Sequence variants of a minibinder against a Pseudomonas DUF2267 protein

The target was a DUF2267 domain-containing protein from Pseudomonas.

Target sequence: MHINVEELDQSVKQALQWIADVDERMGTRNRRLAMTSLQCTLQAVRRQLDPDQVARLAKCLPIPLKGAMFENWRPAAPSPATSRSEFLGRIEETVFRNLDISVERGVKASLEVMCKRIPAEVVAEFAGRLPFDLRSLWSNEPLPYPGHGAV

Starting binder sequence: MTELAKKILNFARATDIFAEKVMEARKAGKINFDNKDLWKDFSRGYKALKRVRSFLDGESEDTEEELEKFLDKEMEVLKEGEKRLEEYKRENS

Co-folded model of the target and the binder:
Amino acid sequence: MHINVEELDQSVKQALQWIADVDERMGTRNRRLAMTSLQCTLQAVRRQLDPDQVARLAKCLPIPLKGAMFENWRPAAPSPATSRSEFLGRIEETVFRNLDISVERGVKASLEVMCKRIPAEVVAEFAGRLPFDLRSLWSNEPLPYPGHGAV
Amino acid sequence: MTELAKKILNFARATDIFAEKVMEARKAGKINFDNKDLWKDFSRGYKALKRVRSFLDGESEDTEEELEKFLDKEMEVLKEGEKRLEEYKRENS
Repeated sequence: MHINVEELDQSVKQALQWIADVDERMGTRNRRLAMTSLQCTLQAVRRQLDPDQVARLAKCLPIPLKGAMFENWRPAAPSPATSRSEFLGRIEETVFRNLDISVERGVKASLEVMCKRIPAEVVAEFAGRLPFDLRSLWSNEPLPYPGHGAV
Repeated sequence: MTELAKKILNFARATDIFAEKVMEARKAGKINFDNKDLWKDFSRGYKALKRVRSFLDGESEDTEEELEKFLDKEMEVLKEGEKRLEEYKRENS
């Protein structure tokens, strides 16, 4: 499919760059695996966020990834996961368990790319909604220190 | 193709703007997010972009005309959601 409008073409190219970055970090050389990992991670992060935070995150995504984040959305969202195990376990119960990569590795790569390509203010928002013990998985950079002691 | 690309860009932009309007009204206390219809309106535009993604990836059987008609319909739905938002804001102001 050839895209004639420069803005749309740039958005598609950005989405492909996101996928390539995830693939590189996963080390699998499998674009479809990287795309599926990224999609599952975007959906999992969406489920953690308040609706206004979801809107701000969606605005930062290339057009193809906006659609990916909302795929399989349901009006009655479950409560946010409160632990790394719960967060990753929910993802593993998706199509992710059929992928030839561990959920930890795919999610780690996807979150790292999200942190790289999304404005820092929006990153701080969604990182603050993720279980604190998940942060040890994916980043050496300090996140806002929560007041509770689940480290 | 140029016309389709413009419709895709316009629809994506309109979806983001509508989402921002809903969230700003909610934050200001002018609407109640428990309103199931506004939540459906909020998410529907983004769900429609899945069909656009499938088309752009070459994984869709849609023609350009079919996708254009789909987006025209979804834009009408988005406008109805904007009207609903304004009615709710007026009722709670």

All structures and binding outcomes described here were predicted computationally, and none was measured.

The first design combined A19V and W39F and was predicted to perform on a par with the starting binder, which remained the template. In binder helix 1, V19 packed against target A55, which alanine had only grazed. In helix 2, F39 kept the tryptophan's contacts with target W73 and P75 but no longer reached P51. The mutations may each have been neutral, or their effects may have cancelled.

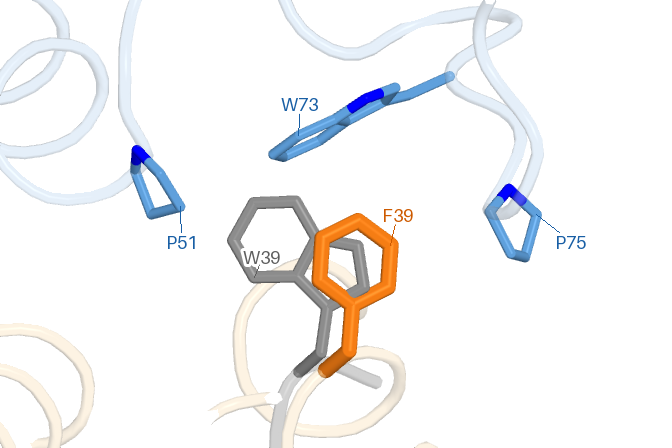
W39F beside target P51, W73 and P75, with the old side chain in gray, the new one in orange and target residues in blue. The close-ups each come from a single predicted structure, whose polar contacts are dashed; the text goes by what most predictions agree on, which may be fewer bonds.

The predicted affinity of the A19D variant came out far behind that of the template. Binder A19 lay at the edge of contact with target A55, and the variant could not be placed reliably on the target. Since alanine and valine had both been accommodated, the likely problem was a charged carboxylate pressed against a nonpolar surface.

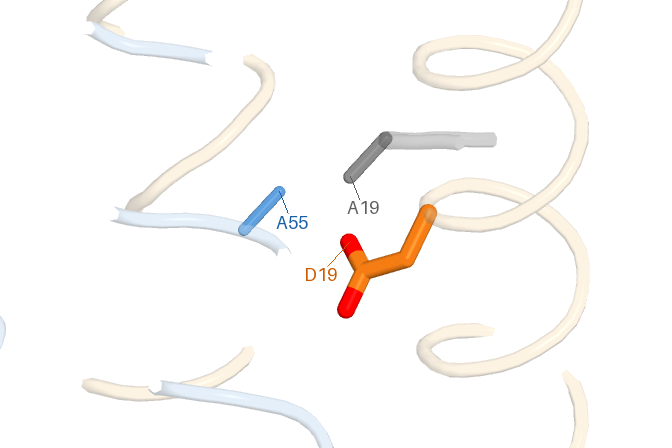
A19D shown with target A55.

The computed binding outcome for L49I, in helix 2, was a loss relative to the template. Binder L49 had rested against target K66, whereas the isoleucine variant gave no dependable complex. The two side chains are equal in size, so shape may have been responsible: isoleucine branches next to the backbone and fits a helix less comfortably.

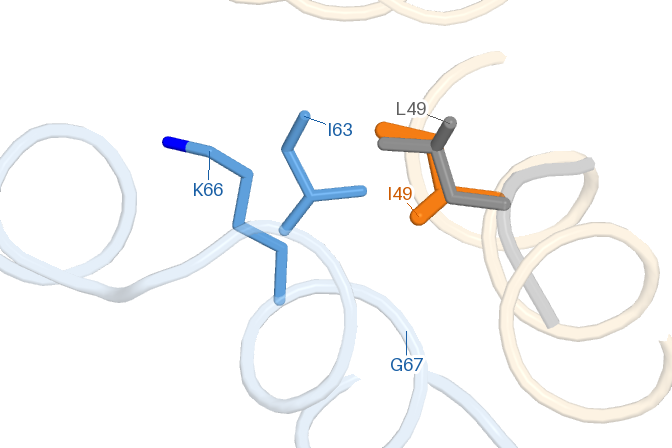
L49I shown with target I63, K66 and G67.

With L9M, in helix 1, the modelled complex formed about as readily as with the template. Methionine retained the leucine's packing on target E7 and L8 and also reached I63. The flexible hydrophobic chain appeared to be an adequate substitute, but its added contact brought no clear advantage, and L9 was kept.

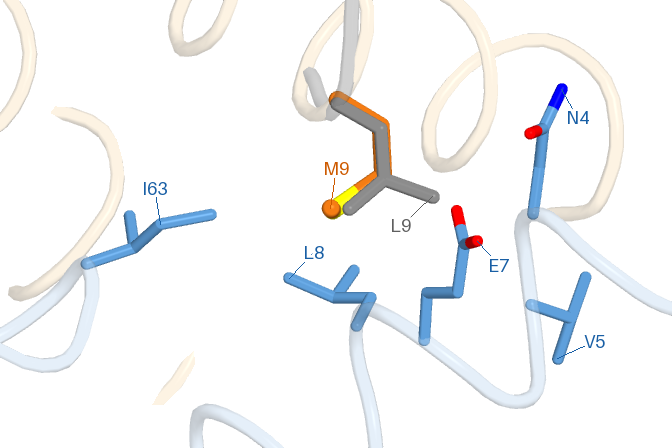
L9M shown with target N4, V5, E7, L8 and I63.

A design pairing L9I with R53Y was predicted to perform worse than the template, and its placement was uncertain. In helix 2, binder R53 had lain along target M35 and P64, hydrogen-bonded to Q39 and formed a salt bridge with E71. Tyrosine lacks that charge and flexibility, which could explain the result, although L9I may also have disturbed packing on target E7 and L8.

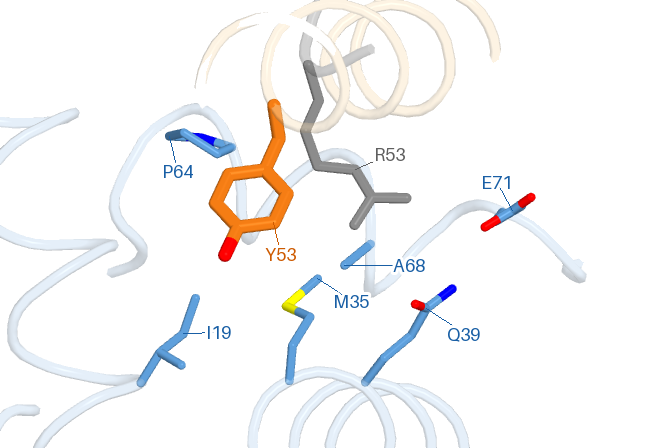
R53Y shown with nearby target residues, including M35, Q39, P64 and E71.

For A12V, the computed affinity fell behind that of the template. Binder A12, in helix 1, had set its methyl group against target I63, and no reliable arrangement emerged with valine. The surfaces probably approached too closely there to admit a branched side chain.

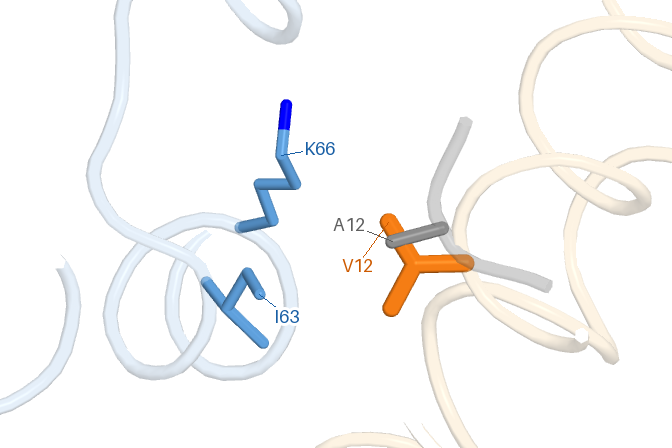
A12V shown with target I63 and K66.

The predicted outcome for Y46G was a large gain, and this design became the template. In helix 2, binder Y46 had packed against target A58, K66 and F70, while glycine only skimmed G67, F70 and E71. The binder also shifted on the target. It gave up the contacts of W39, F42 and S43 with target P51, A55 and W73, respectively, and gained packing of D16 on target K59, M23 on target W73 and F33 on target P75. Despite its own contacts, the tyrosine ring had probably acted as a wedge that kept the rest of the binder from settling.

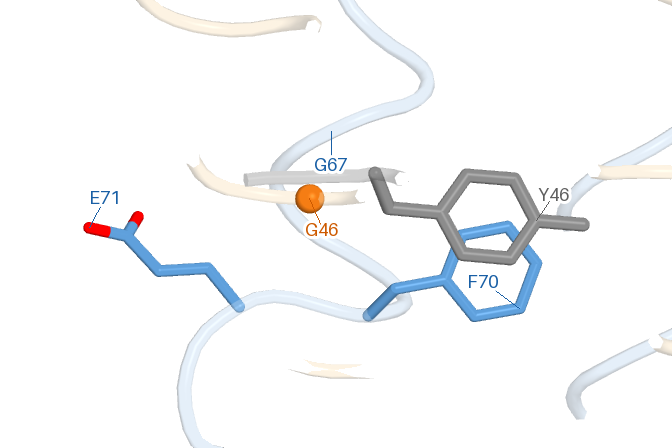
Y46G shown with target G67, F70 and E71, with the old binder laid onto the new pose.

Upon W39F and F42A together, the complex was predicted to form far less readily than with the new template. In helix 2, binder W39 had covered target R74, P75 and A76, and binder F42 had met the rings of target F70 and W73. The variant had no trustworthy binding geometry, plausibly because so much aromatic surface had been removed. F42A was the more drastic change, but W39F had been tolerated only alongside A19V and before the shift, so neither mutation could be singled out.

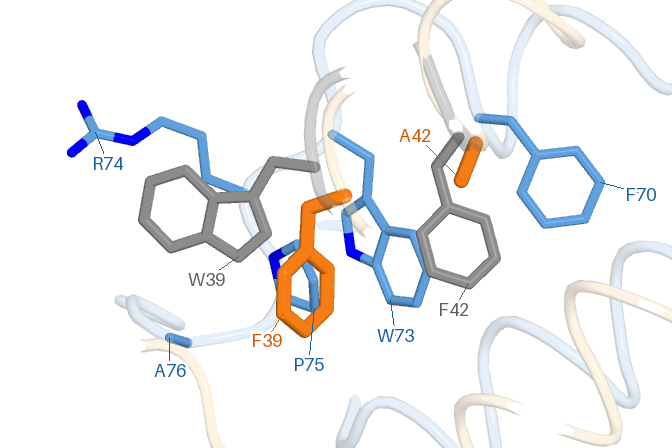
W39F and F42A shown with target F70, W73, R74, P75 and A76, with the variant laid onto the earlier design's pose.

The design carrying L56F and D57F was predicted to perform better than the template and replaced it. Both positions lay toward the end of binder helix 2. F56 contacted target L8 and V12, as leucine had. Binder D57 had scarcely reached target M35, whereas F57 packed against L16, I19 and M35 and made a backbone hydrogen bond to target R31. Covering this hydrophobic patch with a ring offered a reasonable explanation, though this design alone did not separate the two mutations.

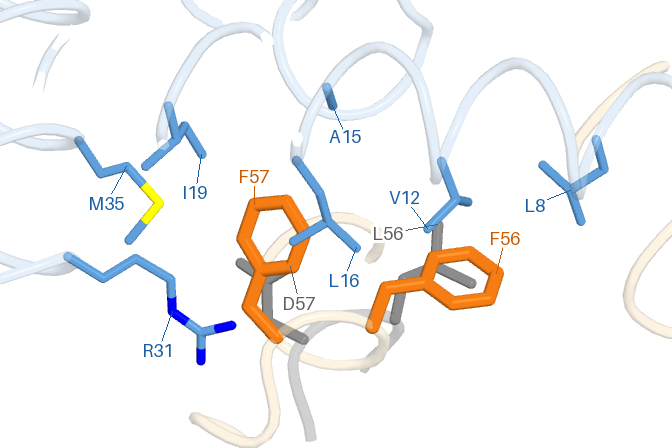
D57F and L56F shown with target L8, V12, A15, L16, I19, R31 and M35.

The modelled affinity of the G46N variant came out far behind that of the template. Asparagine packed against target F70, which glycine had only brushed, and binder W39, F42 and S43 resumed the contacts they had lost upon Y46G. The salt bridge from binder R13 to target E7 disappeared, as did the hydrogen bond from binder S43 to the backbone of target N72. Even a modest side chain at position 46 thus seemed to push the binder back toward its earlier seating.

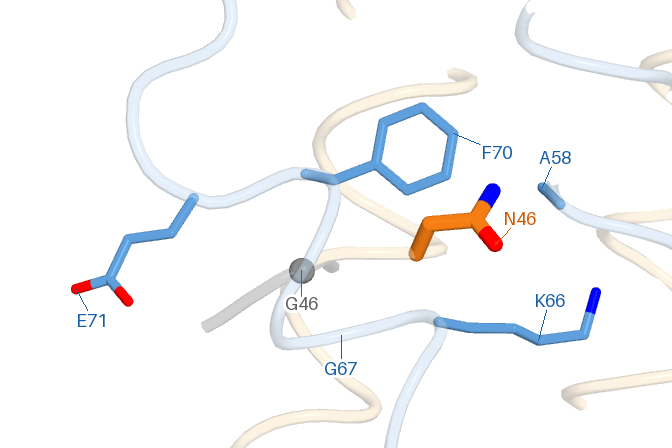
G46N shown with target A58, K66, G67, F70 and E71.

For S43T with K47Q, both in helix 2, the computed outcome was a loss against the template. T43 lacked the serine's hydrogen bond to the backbone of target N72 and made only glancing contact with target residues F70 through W73. Q47 still lay against target E71 but carried no positive charge to complement it. Either change could have accounted for the decline.

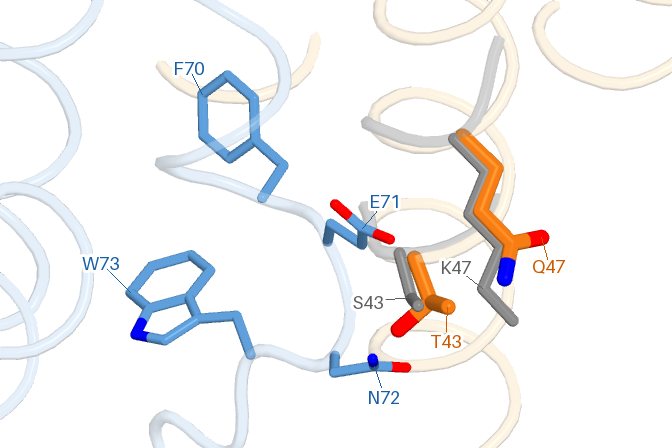
S43T and K47Q shown with target F70, E71, N72 and W73.

With R53K, the modelled complex formed far less readily than with the template. Lysine kept the contacts with target Q39 and P64, exchanged M35 for A68 and formed a salt bridge with E71, so its own interactions did not readily explain so large a drop. Elsewhere, binder S43 lost its hydrogen bond to target N72, and the contacts lost upon Y46G returned. The longer arginine may have helped to hold the shifted arrangement in a way that charge alone could not.

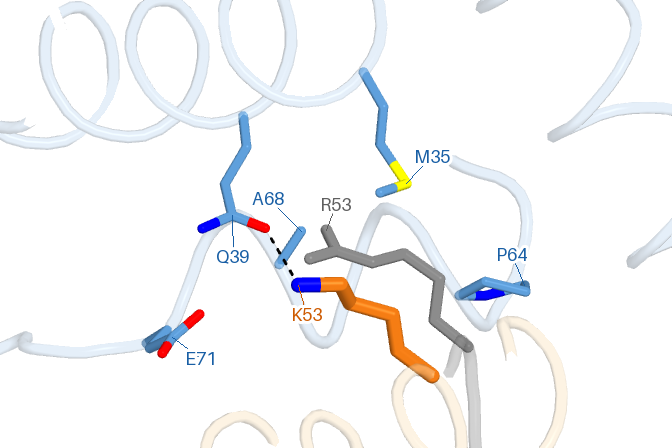
R53K shown with target M35, Q39, P64, A68 and E71.

The F56L design was predicted to perform better than the template and was carried forward. The restored leucine packed against target L8 and V12, as phenylalanine had. In addition, binder A19 now met target F70, binder W39 regained target A76, and binder S43 added a hydrogen bond to target N72, suggesting that the smaller residue allowed a closer overall fit. The reversion also indicated that the earlier gain from L56F with D57F had come from D57F.

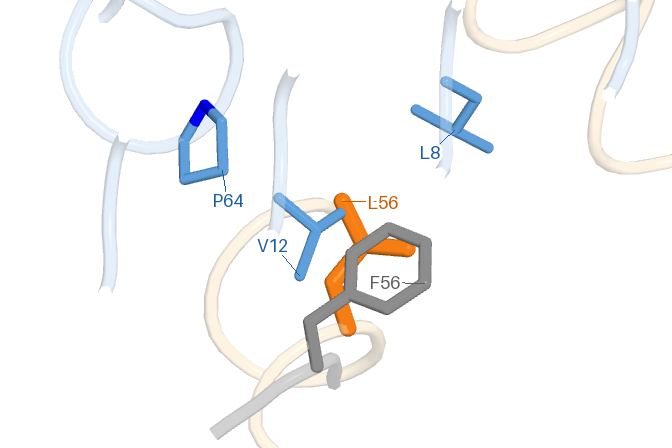
F56L shown with target L8, V12 and P64.

Set against this template, the predicted affinity of the D16R variant came out behind. In helix 1, binder D16 had packed against target K59 and formed a salt bridge with K66. Arginine kept the packing but lost the bridge, and the contacts of binder A19 with target F70 and binder W39 with target A76 also lapsed. A positive charge was probably ill suited to a site beside these lysines.

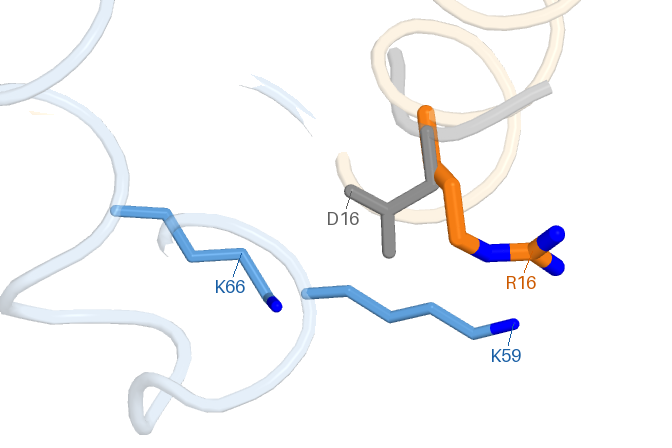
D16R shown with target K59 and K66.

The computed outcome for K6A was essentially no change, and the template was retained. Binder K6, early in helix 1, had leaned on target I3, while alanine made only marginal contact with target N4. This contact near the target's N terminus appeared to contribute little.

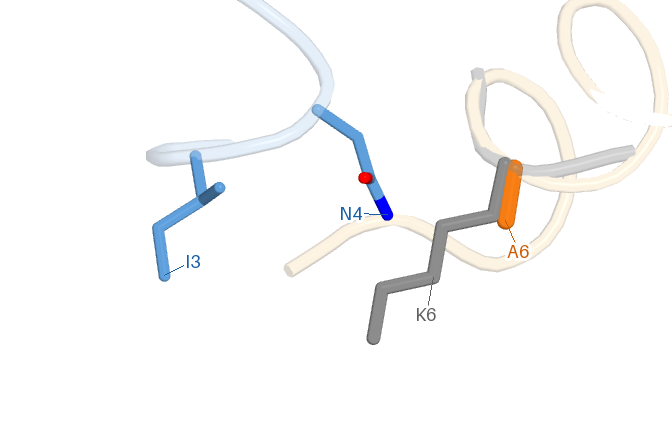
K6A shown with target I3 and N4.

The best design overall differed from the starting binder by Y46G and D57F and was predicted to bind far better, with a confidently modelled interface.

Final binder sequence: MTELAKKILNFARATDIFAEKVMEARKAGKINFDNKDLWKDFSRGGKALKRVRSFLFGESEDTEEELEKFLDKEMEVLKEGEKRLEEYKRENS

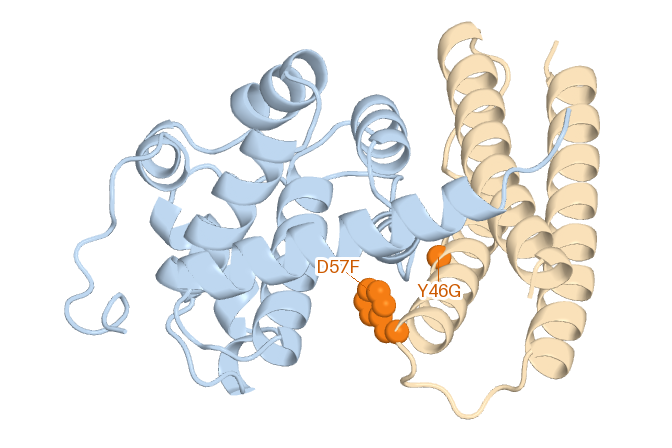
The final complex, with the target in pale blue, the binder in pale orange and the changes from the start, Y46G and D57F, marked by orange spheres.

The predictions favored a binder with glycine at position 46, where helix 2 passed target G67, F70 and E71, and a large hydrophobic residue, phenylalanine, at position 57 over target L16, I19 and M35. Leucine was preferred to phenylalanine at 56 and to isoleucine at 49. Aromatic residues at 39 and 42 covered the target stretch from F70 to A76, alanine suited position 12, and either leucine or methionine served at 9. Among polar residues, the models favored aspartate at 16 opposite target K66, arginine at 53 against target M35, Q39 and P64, and retention of S43 and K47 beside target N72 and E71. They argued most strongly against a side chain at 46, aspartate at 19, lysine at 53 and trimming 39 and 42 together, and also against a positive charge at 16 and added bulk at 12.